Mutations in a minibinder against polyhydroxyalkanoic acid synthase

The target was polyhydroxyalkanoic acid synthase from Pseudomonadota, possibly a single domain of it.

Target sequence: MAEIFIQRDHTLGMEKARAVAAQWQKEAEEDWGMDCTYVANETNEKGEVQDRLNFERAGASGHLCVTATHLSMRLELGFLMASFKDKIEEKISSNLDKLLG

Starting binder sequence: NAKQFAKKVIKRLKELKRLGKSGEMSANDAVHEALDFAEDSIQEMKRRGMKLSKQFVDKVWNLLLATMAVAEASQ

The predicted pose of the binder on its target:
């Protein structure tokens, strides 16, 4: 098993960050057939408001969290995908950067 | 046409799996090529306004996993 962890600081504010998370959800569901659950207005361990998008499919599962100034993503790869972690991370990072503008 | 494009995508992904399994192509190279081709194909279908059916997306995902399984068995 392998884990991808990606973080980005941003200055979009919460409204635009939610739009990024919504677009990620749309692509995960429509392009990659993932099952997603969106949880809004959590309070994280730092006391900040965050939204969390959970996503999963056979071979990969994870979540995306956004705040007004930060985006983080964790993806756990099943054993087949774990050998290709670096390639998969490269593709995800590129996509997240496009979404953040 | 979307059905013809999707059939070509599936045919190529099946060929990459076969090449990796037969040893005609490095199994790891076949996986890397399959990942690139799948992403490029999905983006091209979206650019052309083609709808991605659930059956197509499931087939693509399963072929990617199968090609990875070939690479794992080769190690």

All structures and effects on binding described here were computational predictions, not measurements.

(1) E72K, in helix 3 of the binder, was predicted to stabilize the complex greatly relative to the starting design. The glutamate had rested against target F79, whereas the lysine lay against target L80. Binder L65 also gained contact with L80, and binder E39 with target W32. The lysine formed no salt bridge, so the benefit may have come from removing an acid beside nonpolar residues. This variant became the reference.

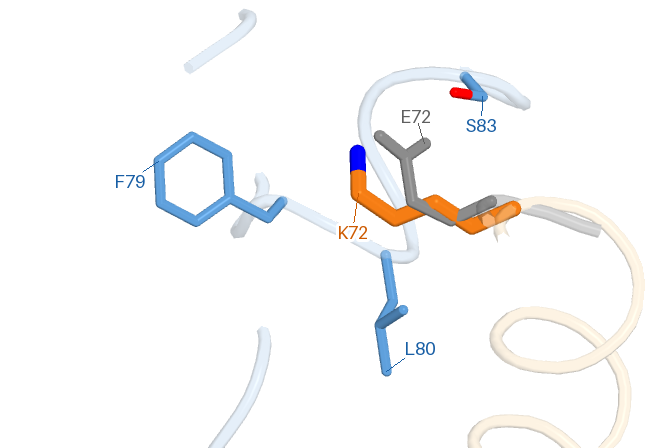
E72K with target F79, L80 and S83; in the close-ups, the old side chain is gray, the new one orange and target residues blue. Only one of the repeated predictions is pictured each time, with dashes for its possible hydrogen bonds; the text counts only contacts that most of the models share.

(2) L64F, also in helix 3, ranked far worse than the reference. The leucine had only grazed target W32, and the phenylalanine made no consistent contact. Although binder L35 gained contact with target K87, binder I42 lost target W32, binder D58 lost its salt bridge to target R57, and binder W61 lost its hydrogen bond to the target A58 backbone. The bulkier ring probably disturbed its neighbors.

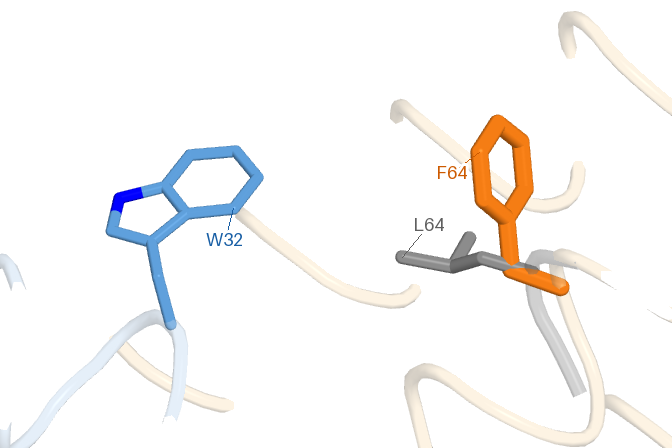
L64F with target W32.

(3) V31E, in helix 2, was predicted to destabilize the complex severely. The valine had sat against target F84. The binder now adopted a different pose, in which the glutamate merely brushed target R57. A charged group was presumably a poor partner for the aromatic ring.

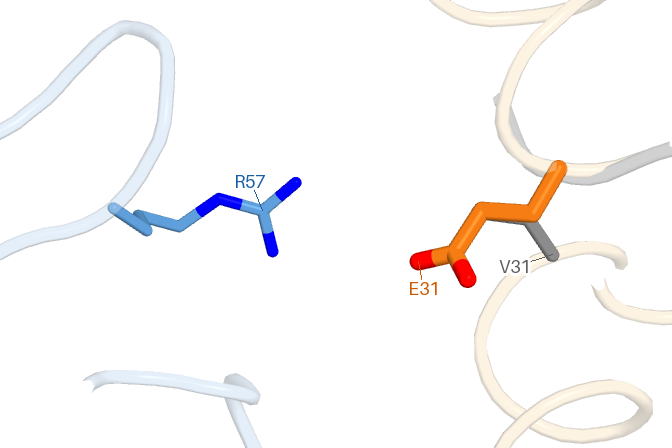
V31E with target R57, the old binder superimposed on the new pose.

(4) V31Q likewise ranked far worse. With glutamine replacing the valine beside target F84, the binder could not be placed with confidence. Glutamine is neutral, so charge alone could not explain both results at this position, which appeared to need a compact, nonpolar side chain.

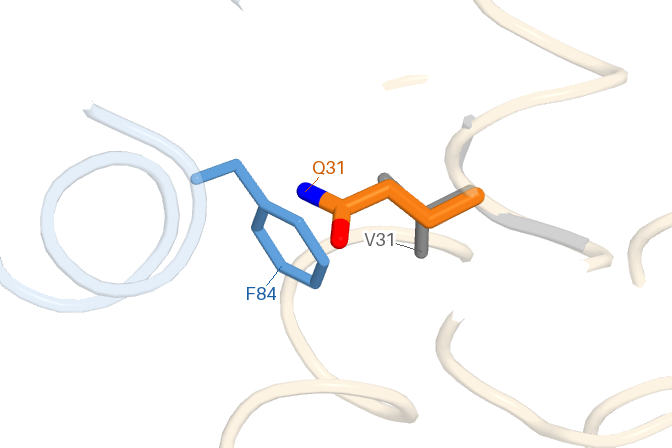
V31Q with target F84, the variant superimposed on the earlier design's pose.

(5) L52I, in the loop preceding helix 3, was predicted to bind much worse. The leucine had leaned on target D31, but the isoleucine only skimmed target E30, and the pose shifted. Binder E39 and I42 lost target W32, and binder V57 lost target D31. Since the two side chains are isomers, branching closer to the backbone was the likely cause.

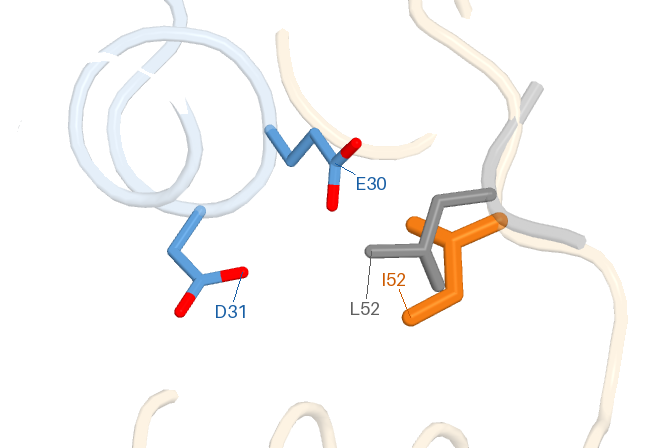
L52I with target E30 and D31.

(6) K46Y, in helix 2, ranked far below the reference. The lysine had lain against target D31 and formed a salt bridge with it. In the variant the binder docked differently, with the tyrosine against target F79 and hydrogen-bonded to target S83. The charge pair may have helped fix the original orientation.

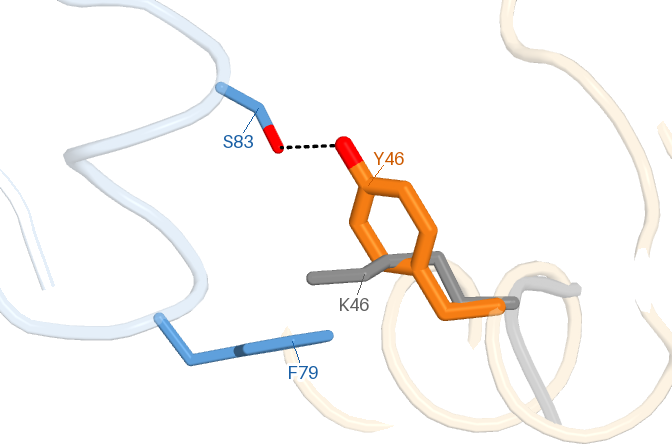
K46Y with target F79 and S83, the old binder superimposed on the new pose.

(7) L65P was predicted to destabilize the complex strongly. The leucine, in helix 3, had covered target L80 and M81, and no reliable binding mode emerged with proline. Proline offers less nonpolar surface and lacks the backbone NH needed for helical hydrogen bonding, so it probably compromised both the contact and the helix.

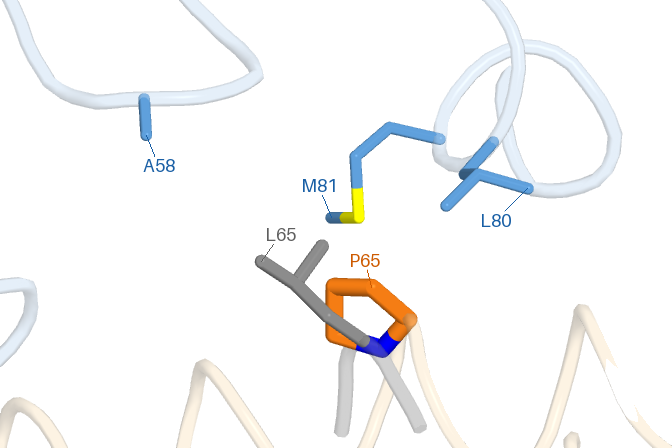
L65P with target A58, L80 and M81.

(8) V57F, in helix 3, was predicted to bind far worse. The phenylalanine kept the valine's contacts with target D31 and W32 and additionally reached target E30, but binder L52 lost its contact with D31. The ring may have crowded the loop away from this acidic patch.

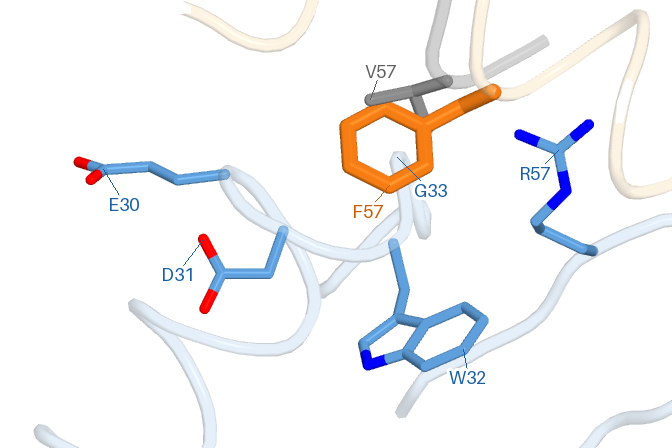
V57F with target E30, D31, W32, G33 and R57.

(9) L35I, in helix 2, ranked better than the reference. The leucine had made only marginal contact with target K87, I88 and K91, whereas the isoleucine settled against both lysines. Its shape probably fitted the hydrocarbon portions of their side chains more closely. E72K/L35I became the reference.

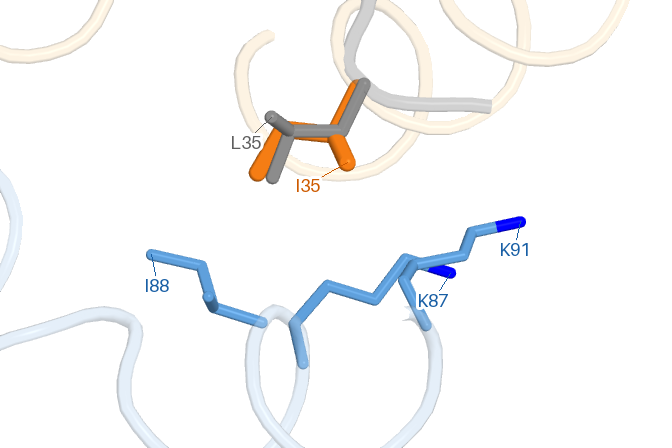
L35I with target K87, I88 and K91.

(10) E39T, one helical turn further on, was predicted to stabilize the complex. The glutamate had contacted target K91 and formed a salt bridge with it, whereas the threonine nestled against target W32. The salt bridge was apparently dispensable, perhaps because binder D36 already paired with K91, and an uncharged residue may have better suited the tryptophan's surroundings. The mutation was carried forward, making E72K/L35I/E39T the reference.

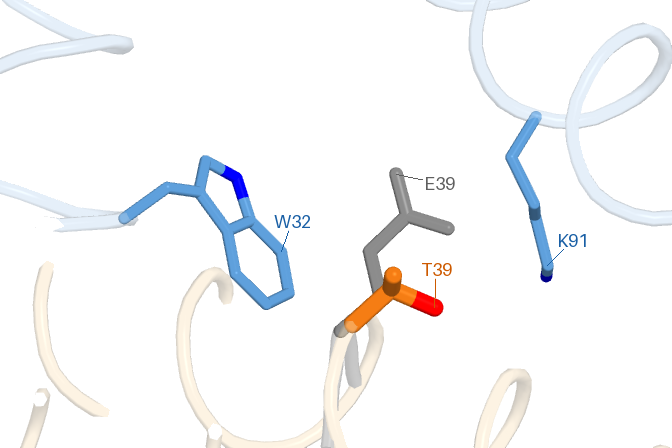
E39T with target W32 and K91.

(11) T39Y ranked about level with the reference. In place of the threonine's contact with target W32, the tyrosine lay along target K91 and hydrogen-bonded to target N95, while binder I35 lost K91. These changes seemed to offset each other, suggesting that the position accepted neutral residues of quite different sizes. Threonine was retained.

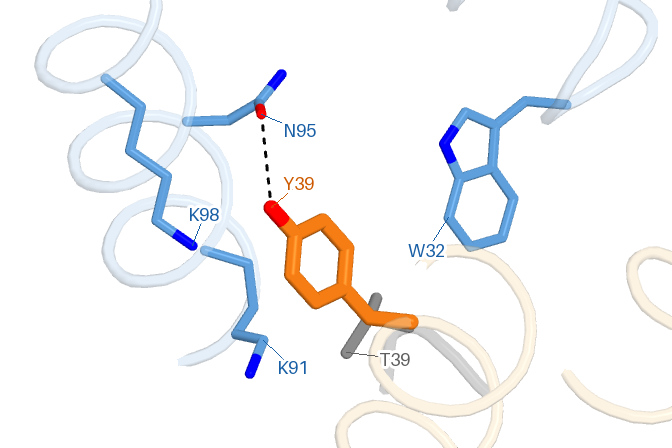
T39Y with target W32, K91, N95 and K98.

(12) Q55K, in helix 3, left predicted binding essentially unchanged. Neither side chain made a persistent contact with the target, so the added charge had no evident partner. The mutation was not adopted.

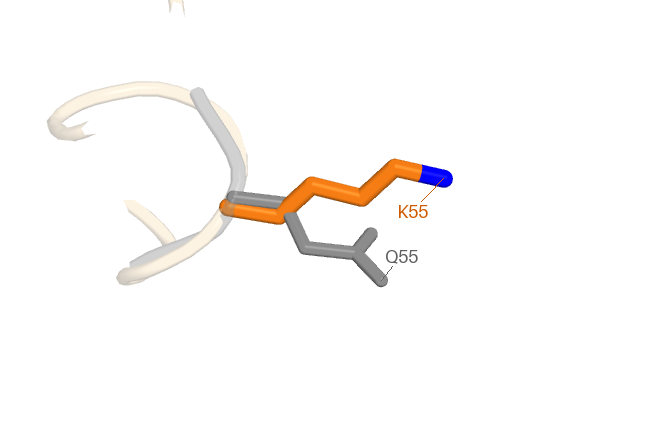
Q55K, with no target residue near enough to be drawn.

(13) W61Y, in helix 3, was predicted to bind much worse. The tryptophan had contacted target W32, R57, A60 and M81 and hydrogen-bonded to the backbone of target A58. With tyrosine, the placement of the binder became uncertain. The smaller ring presumably could neither fill this site nor reproduce the geometry of the indole's hydrogen bond.

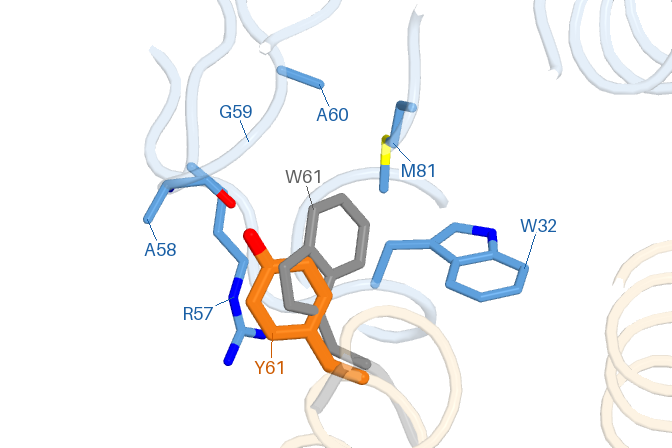
W61Y with target W32, R57, A58, G59, A60 and M81, the variant superimposed on the earlier design's pose.

(14) H32D, in helix 2, ranked worse. The histidine had rested on target F84 and K87, which the aspartate scarcely reached. Binder Q43 and W61 gained hydrogen bonds to target D31, the latter to its backbone, but binder I35, I42 and L52 lost target K91, W32 and D31, respectively. Despite the nearby lysine, a short acid seemed a poor substitute for the ring.

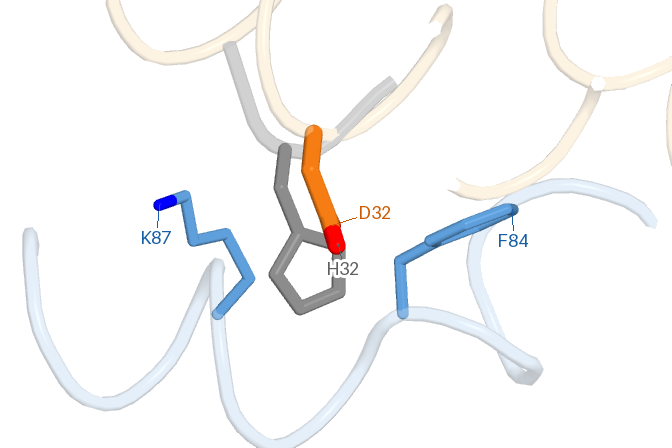
H32D with target F84 and K87.

(15) M68Q, in helix 3, was predicted to destabilize the complex substantially. The methionine had spanned target L80, M81 and F84, and the variant yielded no dependable docking arrangement. Glutamine is of similar length, so the likely problem was a polar amide in a hydrophobic cluster.

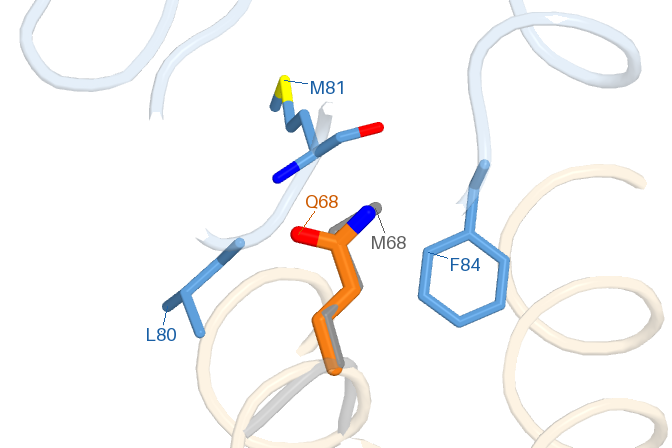
M68Q with target L80, M81 and F84, the variant superimposed on the earlier design's pose.

(16) K72I ranked about the same as the reference. In that design the lysine lay against target F79. The isoleucine contacted both F79 and L80, and binder T39 gained a hydrogen bond to target K91. The tie supported the inference that E72K had helped by removing the acid rather than by supplying a positive charge. Lysine was kept.

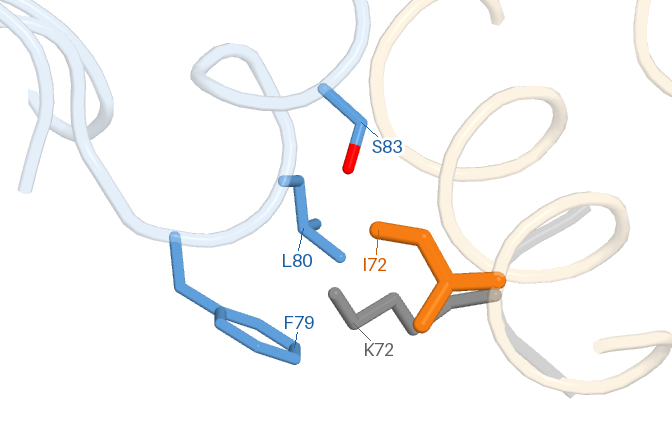
K72I with target F79, L80 and S83.

The best design overall was E72K/L35I/E39T, which ranked far better than the starting design and had a confidently predicted interface.

Final binder sequence: NAKQFAKKVIKRLKELKRLGKSGEMSANDAVHEAIDFATDSIQEMKRRGMKLSKQFVDKVWNLLLATMAVAKASQ

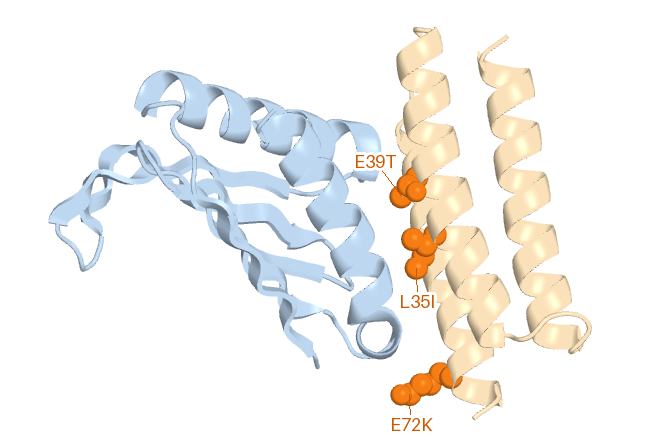
The whole final complex, with the target in pale blue, the binder in pale orange and side chains that differ from the starting design as orange spheres.

The predictions favored a closely fitted, largely nonpolar interface built from binder helices 2 and 3. Binder W61 supplied a large ring between target W32 and M81, together with a backbone hydrogen bond that tyrosine seemed unable to replace. The target's L80, M81 and F84 patch favored hydrophobic partners, provided by binder V31, L65 and M68, with the ring of binder H32 alongside. Next to target F79, lysine or isoleucine served at binder position 72, where glutamate was disfavored.

Around target D31 and W32, the predictions favored aliphatic residues of the original shapes at binder L52 and V57, and a positive charge at binder K46. Near target K87 and K91, they favored isoleucine at binder position 35 and a neutral residue, threonine or tyrosine, at position 39. Binder I42 and the salt bridges from binder D36 and D58 were present in the final interface but were not tested by mutation.

The changes to avoid, according to the predictions, were polar residues at binder positions 31 and 68, aspartate at 32, proline at 65, isoleucine at 52, phenylalanine at 57 or 64, and tyrosine at 46 or 61.